The target was a bacterial protein containing a cold-shock domain (CSD), and the sequence used may cover only one domain of it. Its site was a patch of exposed aromatic side chains on beta strands, bordered by several lysines.

Target sequence: MSVNGKVKWFNGTKGYGFIAREDKEKDVFVHISAVKAAGLNALKQGEDVIFDVDIAAKGPCAVNLQKTDILPHESK

The binder was an antibody Fv that started as: VH: QITLKESGPTLVKPTQTLTLTCTFSGFSLSTENVGDSWIRQPPGKALEWLASIYSSDYKDYNPSLKSRLTVTKDTSKNQVVLTMTNMDPVDTATYYCARSDDDDDDYWGQGTLVTVSS VL: DIQMTQSPSSLSTSVGDRVTITCRASQDIMNILAWYQQKPGKAPKLLIYDATSLQSGVASRFSGSGSGTDFTFTISSLQPEDVATYFCQQSFDLPRTFGQGTKLEIK

Predicted starting complex, target first:
């Protein structure tokens, strides 16, 4: 189930950050591995993203990440 | 060089609204990944995180207190304001503001004791 | 809410001794754990972040280890100025939560 969110903060040296969910649920942890899997090197605070929440053994984290801060419903 | 200071009333009556101001220098809330956090400590008890506000104006609140808390900022004055409604004697605590860097509170104000009593 | 349980609640030992304090999280928090020192009447001071990283300006006798749910804070050789209460704190999930503290005293 895809969720829209905005990057709360991300630190590439620490290798993680948090995304604030648009649906007002708790912030979601994002690991740099998910960022790299999306073809990105880093995230910046305030960027719009869409992602799935994986509730695996370590608890909820963002996977299948994509940036959406440039009109997510259009091919631009 | 980085300093924070809490100001506001030290005595409030039950049901009143508490307003505290954090005035800081040596950093800006326009800096990426920096925030300002409010934490309280009842006498002799553990610290309790209340709220954080970030350069993006994003805000996190302790869910157990969210209906009572509002945090706002004035970047031009280097100030953050916490408002807590419906104060009760159990809210008696030392209230701190702190700079948060990646949600680690690396610089703290001296704290201000707020007593809630009739 | 993630509960942080510290052990021991208090500790009395001698200058020069090795001090070990533990912190257990009620669920996996990866390495997203900090250690703070608080002296009486003072604000907390950040010592360790991300479980093992020493904050700038903090003495090298302080260290941290662990990940997941079990974390350890160590003072390699206790100094008189280390008398304080020590807290762990997680910031993996909201609300951010602190341990109840370990009061450290000199015999």
């Amino acid at each position: 189930m895809s969720v829209n969110g905005k990057v709360k903060w991300f630190n590439g040296t620490k290798g993680y950050g948090f995304i604030a969910r648009e649906d007002k649920e708790k912030d979601v942890f994002v690991h740099i591995s998910a960022v790299k899997a999306a073809g990105l090197n880093a995230l910046k605070q305030g960027e719009d993203v869409i992602f799935d929440v994986d509730i695996a053994a370590k608890g909820p984290c963002a996977v299948n990440l994509q940036k959406t801060d440039i009109l997510p419903h259009e091919s631009k | 060089q980085i300093t924070l200071k809490e100001s506001g009333p030290t005595l409030v009556k039950p049901t009143q609204t508490l307003t505290l101001t954090c005035t800081f220098s040596g950093f800006s809330l326009s800096t990426e990944n920096v925030g300002d956090s409010w934490i309280r400590q009842p006498p002799g008890k553990a610290l309790e995180w209340l709220a954080s506000i970030y350069s993006s104006d994003y805000k996190d609140y302790n869910p157990s207190l969210k209906s009572r808390l509002t945090v706002t900022k004035d970047t031009s004055k280097n100030q953050v304001v916490l408002t807590m409604t419906n104060m009760d004697p159990v809210d008696t605590a030392t209230y701190y503001c702190a700079r948060s860097d990646d949600d680690d509170d690396d610089y703290w104000g001296q704290g201000t004791l707020v007593t809630v009593s009739s | 809410d993630i509960q942080m349980t510290q052990s021991p609640s208090s500790l009395s030992t001698s200058v020069g001794d090795r001090v070990t304090i533990t912190c257990r999280a009620s669920q996996d928090i990866m390495n997203i754990l900090a250690w703070y020192q608080q002296k009486p009447g003072k604000a907390p001071k950040l010592l360790i972040y991300d479980a093992t990283s020493l904050q700038s300006g903090v003495a090298s006798r302080f260290s941290g280890s662990g990940s997941g749910t079990d974390f350890t804070f160590t003072i390699s050789s206790l100094q008189p100025e280390d008398v304080a209460t020590y807290f762990c704190q997680q910031s993996f999930d909201l609300p951010r939560t602190f341990g109840q503290g370990t009061k450290l005293e000199i015999k």

Numbering runs sequentially along each chain and follows no antibody scheme. Binder residues are marked VH or VL, and unmarked residues belong to the target. All structures and outcomes came from computation, not from experiment.

In the starting model, the acidic CDR-H3 met Lys8, Trp9, Asn11 and Lys14, while CDR-H1 and CDR-H2 reached Gln45 and the strand around Lys8. VL covered Tyr16 and Phe29 and also reached Lys14, Lys26 and Lys58. This design was the first running best.

Trial 1 put VH Y54N+Y58K+S100M into the binder, and predicted affinity fell sharply. Both CDR-H2 tyrosines had rested against Lys8, and VH Tyr58 had also touched Ala20 and hydrogen-bonded to Asp27. VH Ser100 had no steady contact. The variant could not be placed reliably on the target. Removing both rings while adding a positive charge near Lys8 may have been costly, but no single mutation could be blamed.

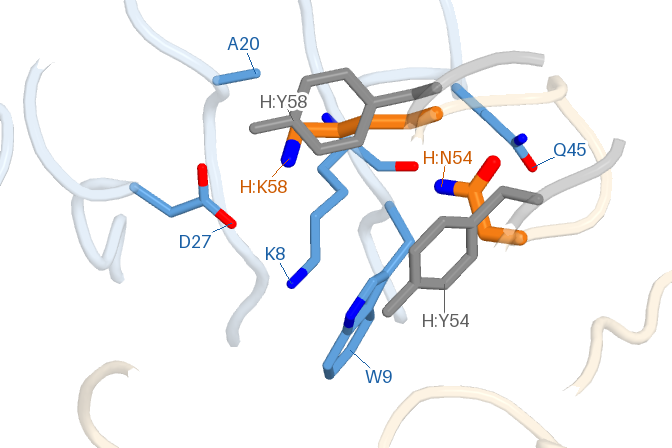
VH Y54N+Y58K laid onto the earlier pose, with old side chains in gray, new ones in orange, and target Lys8, Trp9, Ala20, Asp27 and Gln45 in blue. Dashes in these pictures mark polar contacts in a single prediction; a bond that most other predictions lack is treated as absent in the text.

In trial 2, the VH S56R change hurt predicted binding badly. This CDR-H2 serine had only grazed Gln45, and the arginine variant gave no dependable complex. So slight a contact did not explain the loss, though a long, positive side chain may have been hard to accommodate there.

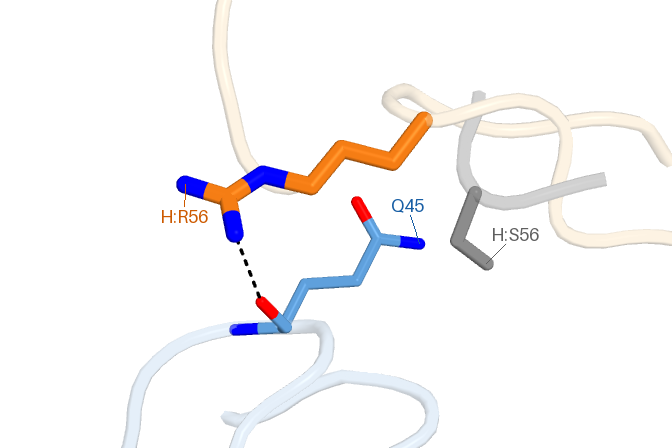
VH S56R beside target Gln45.

Trial 3 tested VL I32M, which was predicted to come out behind the running best. The CDR-L1 isoleucine had lain against Tyr16 and Phe29, whereas methionine lay against Tyr16 and Phe18. VL Phe92 also lost Phe29, and VH Asn33 lost its backbone hydrogen bond to Gln45. A new contact between VL Met30 and Lys58 apparently did not compensate.

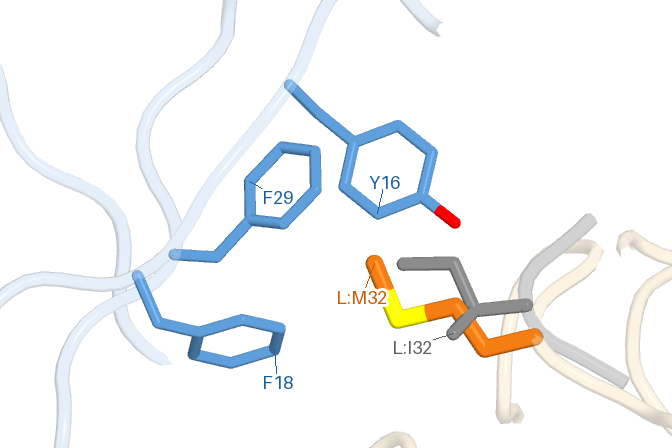
VL I32M with target Tyr16, Phe18 and Phe29.

In trial 4, VH Y54N with VL L94D+R96Y made modelled binding much weaker. VH Tyr54 had leaned on Lys8, the backbone of VL Leu94 in CDR-L3 had hydrogen-bonded to Lys26, and VL Arg96 had no lasting target contact. With no trustworthy arrangement for the variant, the contacts could not show which mutation mattered.

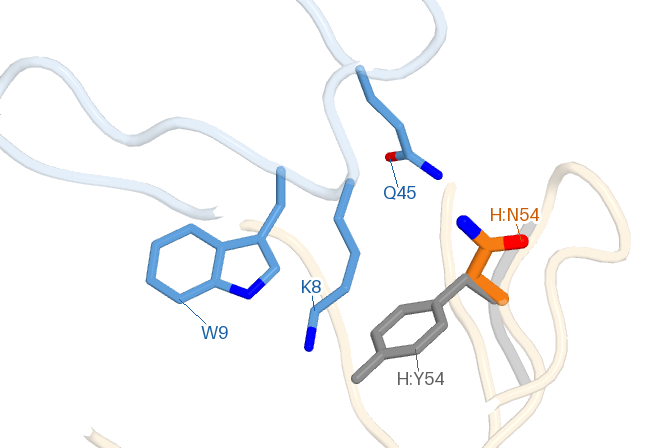
VH Y54N laid onto the earlier pose, near target Lys8, Trp9 and Gln45.

Trial 5 set VH Y58L+D102F with VL I32M against the running best, and the predicted advantage went heavily to the running best. VH Asp102 in CDR-H3 had touched Trp9, hydrogen-bonded to Asn11 and formed a salt bridge with Lys14. Phenylalanine could supply neither polar bond, nor could leucine replace the bond from VH Tyr58 to Asp27. These losses plausibly added to the cost of VL I32M, although the variant's position remained uncertain.

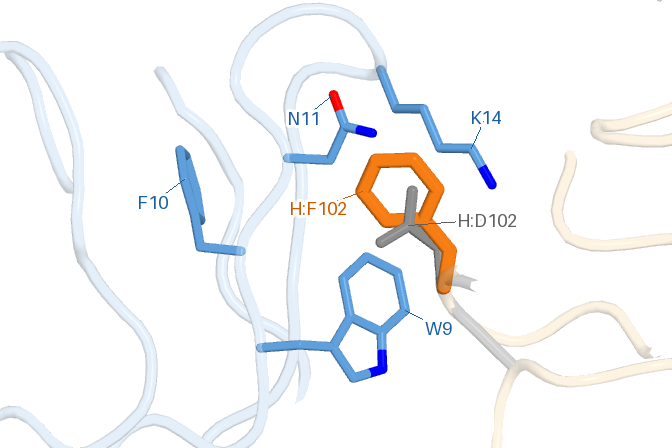
VH D102F laid onto the earlier pose, with target Trp9, Phe10, Asn11 and Lys14.

When trial 6 put VL D50P into the binder, computed affinity dropped steeply. This CDR-L2 aspartate had sat against Lys14 and hydrogen-bonded to Tyr16. No reliable complex emerged with proline, which lacks the carboxylate and restricts the backbone. Either the lost polar contact or a distorted loop could have been responsible.

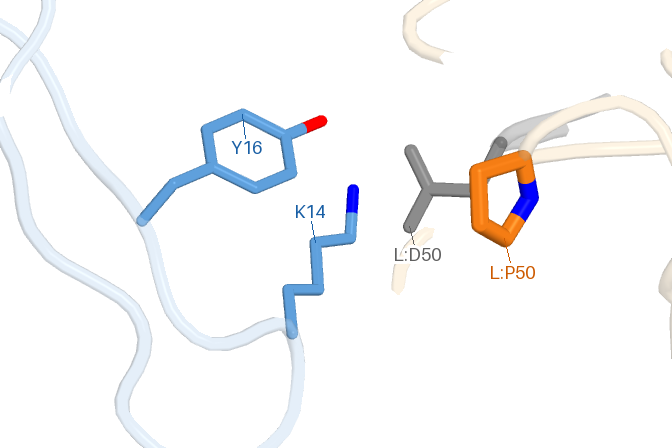
VL D50P laid onto the earlier pose, beside target Lys14 and Tyr16.

In trial 7, the VH E32Q+N33F+D102I change severely hurt predicted binding. In CDR-H1, VH Glu32 had hydrogen-bonded to the backbone of Gln45, and VH Asn33 to that of Phe10. The variant found no well-defined placement. Hydrophobic replacements for VH Asn33 and VH Asp102 probably stripped polar partners from the stretch between Phe10 and Lys14, though the mutations were not separated.

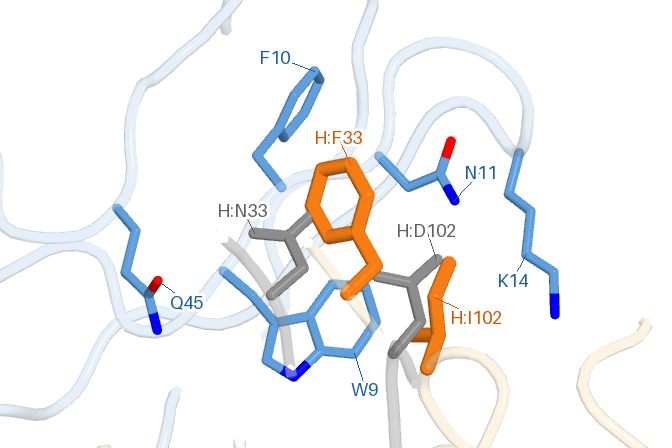
VH N33F+D102I with target Trp9, Phe10, Asn11, Lys14 and Gln45.

Tested in trial 8, VL I32L came out behind the running best in the prediction. Like methionine, leucine kept Tyr16 but exchanged Phe29 for Phe18. Again VL Phe92 lost Phe29 and VH Asn33 lost its backbone bond to Gln45. Two hydrophobic replacements behaving alike suggested that shape mattered here, perhaps because isoleucine branches close to the backbone.

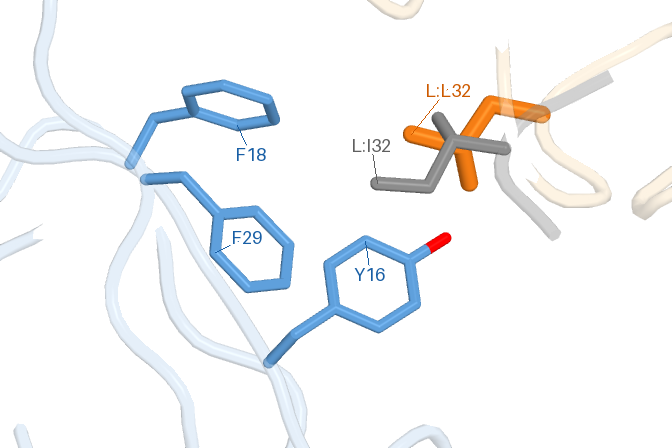
VL I32L among target Tyr16, Phe18 and Phe29.

In trial 9, VH T31S with VL D28S+Y49M made predicted binding little different. Serine at VH 31 brushed Gln45 just as threonine had. At VL 28 in CDR-L1, serine kept only a faint contact with Lys58, and methionine at framework position VL 49 gave up the tyrosine's contact with Lys14. Those two lysine contacts therefore seemed dispensable, unless opposing effects had cancelled.

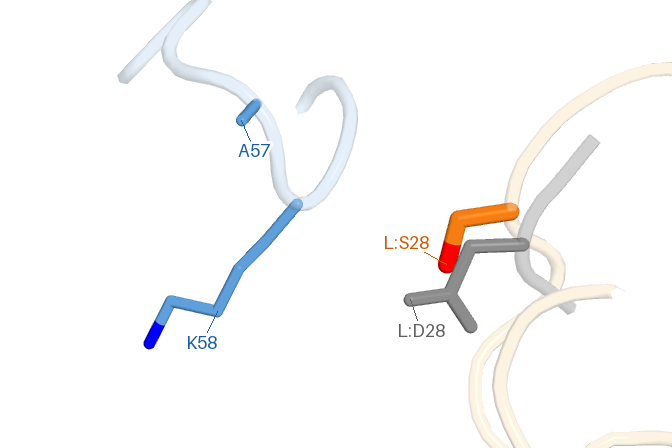
VL D28S beside target Ala57 and Lys58.

Trial 10 compared VH E32D+Y58E plus VL S91L with the running best, which held a large computed advantage. The mutations shortened the side chain bonded to the Gln45 backbone, replaced a ring with a negative charge near Asp27, and enlarged a CDR-L3 serine that had skimmed Phe18. Repulsion and crowding were both plausible, but the complex was too uncertain to distinguish them.

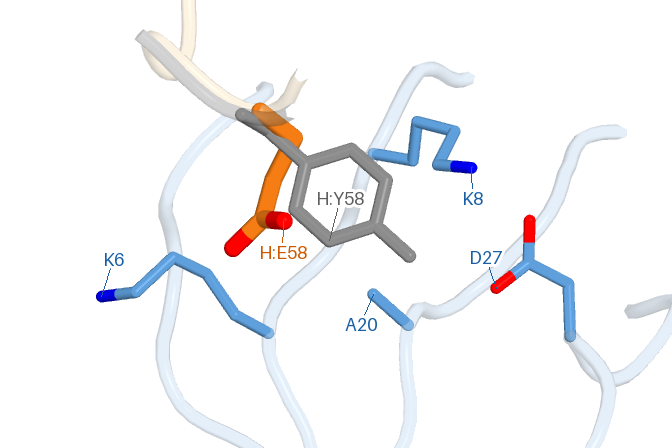
VH Y58E with target Lys6, Lys8, Ala20 and Asp27.

With VH D102W put into the binder in trial 11, predicted affinity fell a long way. Tryptophan could not reproduce the aspartate's pairing with Asn11 and Lys14, and the variant had no convincing position on the target. This single mutation suggested that the spot called for a small, acidic side chain, despite the aromatic Trp9 alongside.

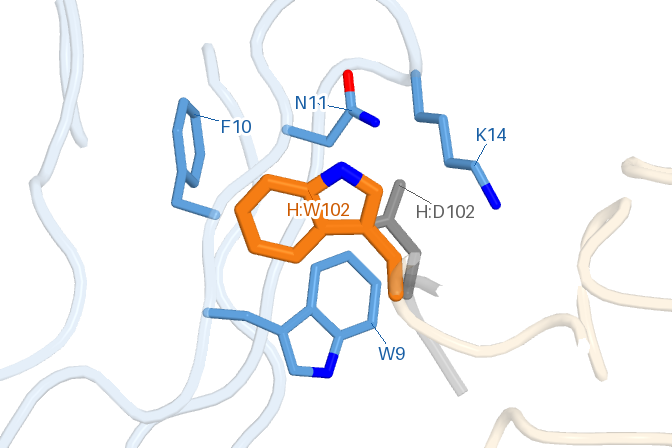
VH D102W with target Trp9, Phe10, Asn11 and Lys14.

In trial 12, the VH D60E change hurt modelled binding. Glutamate at this CDR-H2 position kept the salt bridge to Lys8, added packing against it, and remained near the like charge of Asp27. The contacts did not explain the decline, but preserving the charge was evidently not enough.

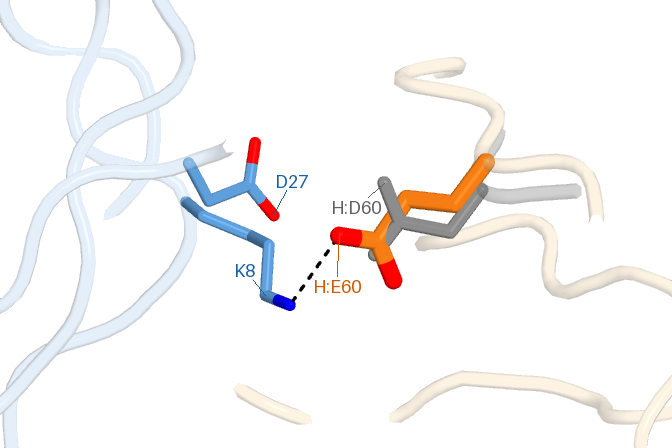
VH D60E with target Lys8 and Asp27.

Trial 13 tested VH S100M, and it was predicted to come out ahead of the running best. Neither serine nor methionine at this CDR-H3 position touched the target steadily. Elsewhere, VL Ile32 gained Phe18 and VH Ser55 gained a backbone hydrogen bond to Gln45. Meanwhile VH Glu32 lost its bond to the Gln45 backbone, and VH Asn33 lost its contacts with Trp9 and Phe10. The benefit was presumably indirect, perhaps through packing within the antibody. VH S100M was carried forward in the new running best.

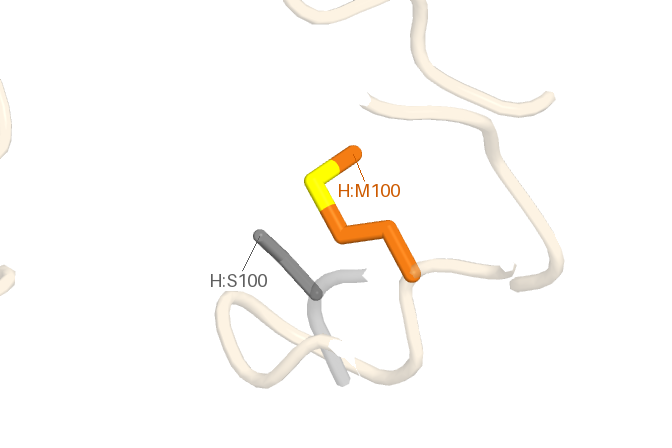
VH S100M, with no target residue close enough to be drawn.

In trial 14, VH D36V+Y58K with VL M30R made no real difference to computed binding. Lysine at VH 58 kept the tyrosine's contact with Ala20 and formed a salt bridge to Asp27, but it also sat near Lys8, so attraction and repulsion may have balanced. VL Arg30 lay against Phe29 and Lys58 as methionine had, and VH 36 stayed out of steady contact. VH Asn33 gained packing with Gln45 and VL Phe92 with Phe29, while VH Ser55 lost its backbone bond. The variant was not kept.

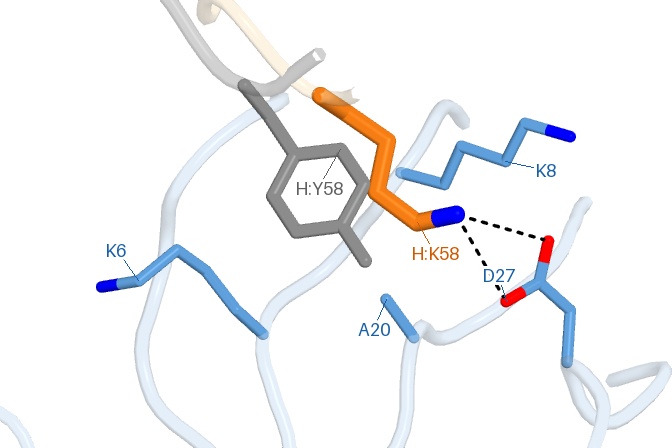
VH Y58K with target Lys6, Lys8, Ala20 and Asp27.

Trial 15 matched VH Y54N+Y58K plus VL R96W against the running best, and the prediction strongly favored the running best. As in trial 1, both tyrosines on Lys8 were replaced and no credible complex resulted. That cast suspicion on the pair, although the mutation at VL Arg96, which lacked a steady target contact, could also have been responsible.

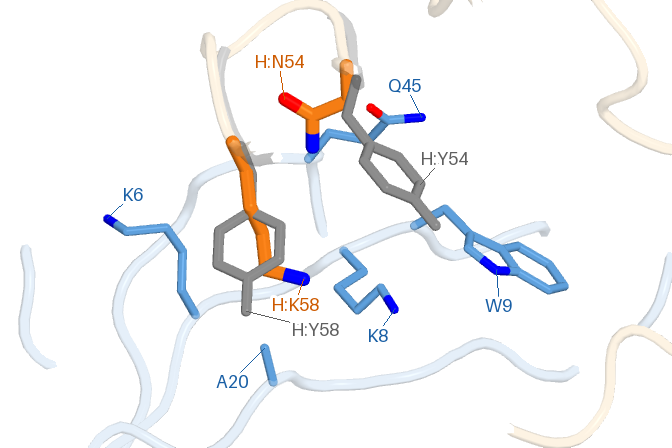
VH Y54N+Y58K laid onto the earlier pose, with target Lys6, Lys8, Trp9, Ala20 and Gln45.

When VH Y54L+D102S and VL F92L went into the binder in trial 16, expected affinity fell greatly. VH Tyr54 had rested on Lys8, while VL Phe92 had only glancing contacts with Phe18, Lys26 and Lys58. The variant's placement was unresolved. Serine is small and polar but cannot form the salt bridge to Lys14, so the result fitted a need for charge at VH 102 without isolating it.

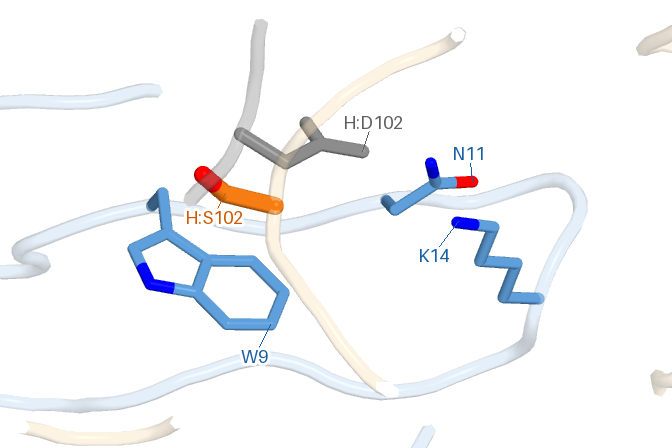
VH D102S with target Trp9, Asn11 and Lys14.

In trial 17, the VL R96W change did great harm to predicted binding. The arginine had no steady target contact and the variant could not be positioned with confidence, so contacts offered no explanation. This part of CDR-L3 commonly lies where VL meets VH, and arginine may have supported the neighboring loops. This mutation alone could have accounted for trial 15.

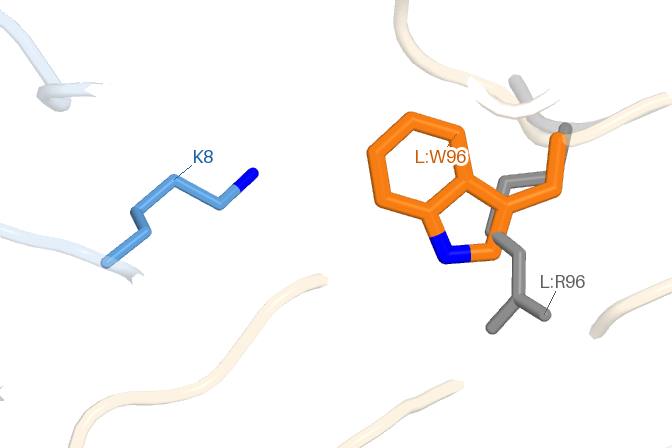
VL R96W laid onto the earlier pose, near target Lys8.

In trial 18, VH D36V+Y54N with VL M30R made predicted binding stronger. VH Val36, like the aspartate before it, had no steady target contact, and VH Asn54 only brushed Lys8 and Gln45 where tyrosine had pressed on Lys8. VL Arg30 kept the contacts with Phe29 and Lys58, and its positive charge may have suited the aromatic ring. VH Glu32 gained packing against Lys44 and Gln45 and recovered its bond to the Gln45 backbone, while VH Ser55 lost its backbone bond.

Two of these mutations had been in the tie of trial 14, so the difference lay in introducing VH Asn54, keeping VH Tyr58, or both. No mutation could take sole credit, and all three were carried forward.

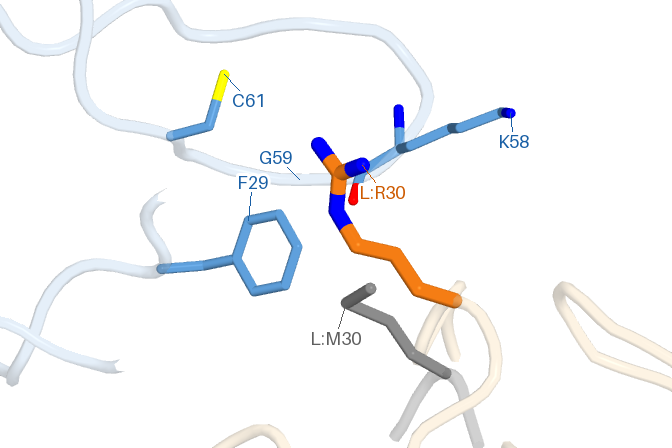
VL M30R with target Phe29, Lys58, Gly59 and Cys61.

The best design overall carried VH D36V+Y54N+S100M and VL M30R. It was predicted to bind far better than the start, with moderate confidence in the modelled interface.

Final sequence: VH: QITLKESGPTLVKPTQTLTLTCTFSGFSLSTENVGVSWIRQPPGKALEWLASINSSDYKDYNPSLKSRLTVTKDTSKNQVVLTMTNMDPVDTATYYCARMDDDDDDYWGQGTLVTVSS VL: DIQMTQSPSSLSTSVGDRVTITCRASQDIRNILAWYQQKPGKAPKLLIYDATSLQSGVASRFSGSGSGTDFTFTISSLQPEDVATYFCQQSFDLPRTFGQGTKLEIK

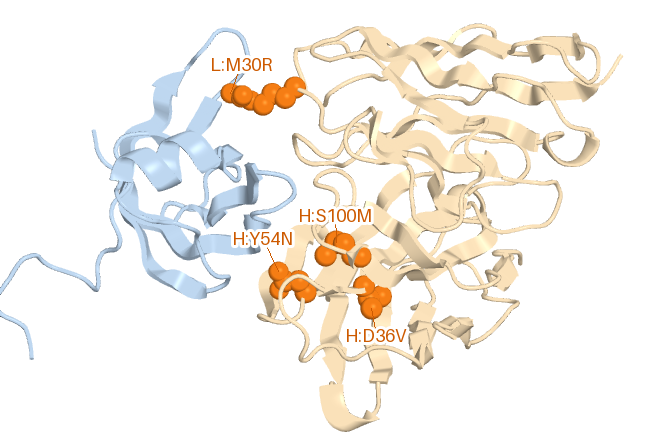
The whole final complex, with the target in pale blue, the binder in pale orange and the side chains that differ from the start as orange spheres.

Against this target, the predictions favored a binder that met the lysines with acidic side chains and the aromatic patch with well-shaped packing. In the final model, VH Asp102 engaged Trp9, Asn11 and Lys14, supported by VH Asp103 on Trp9 and VH Asp104 on Lys14. VH Asp60 paired with Lys8, VL Asp93 paired with Lys26, and VL Asp50 hydrogen-bonded to Tyr16. VL Ile32 covered Tyr16, Phe18 and Phe29, with VL Arg30 and VL Phe92 also on Phe29, while the ring of VH Tyr58 spanned Lys6, Lys8 and Ala20. Polar residues at VH 32, 33, 55 and 56 surrounded Gln45. Away from direct contact, methionine was preferred to serine at VH 100, whereas VH Val36, VH Asn54 and VL Arg30 were favored only as a set.

The predictions argued against replacing VH Asp102 with uncharged residues, and against proline at VL 50, arginine at VH 56 and tryptophan at VL 96. Even conservative mutations carried a cost, so the favored design kept isoleucine over leucine or methionine at VL 32, and aspartate over glutamate at VH 60.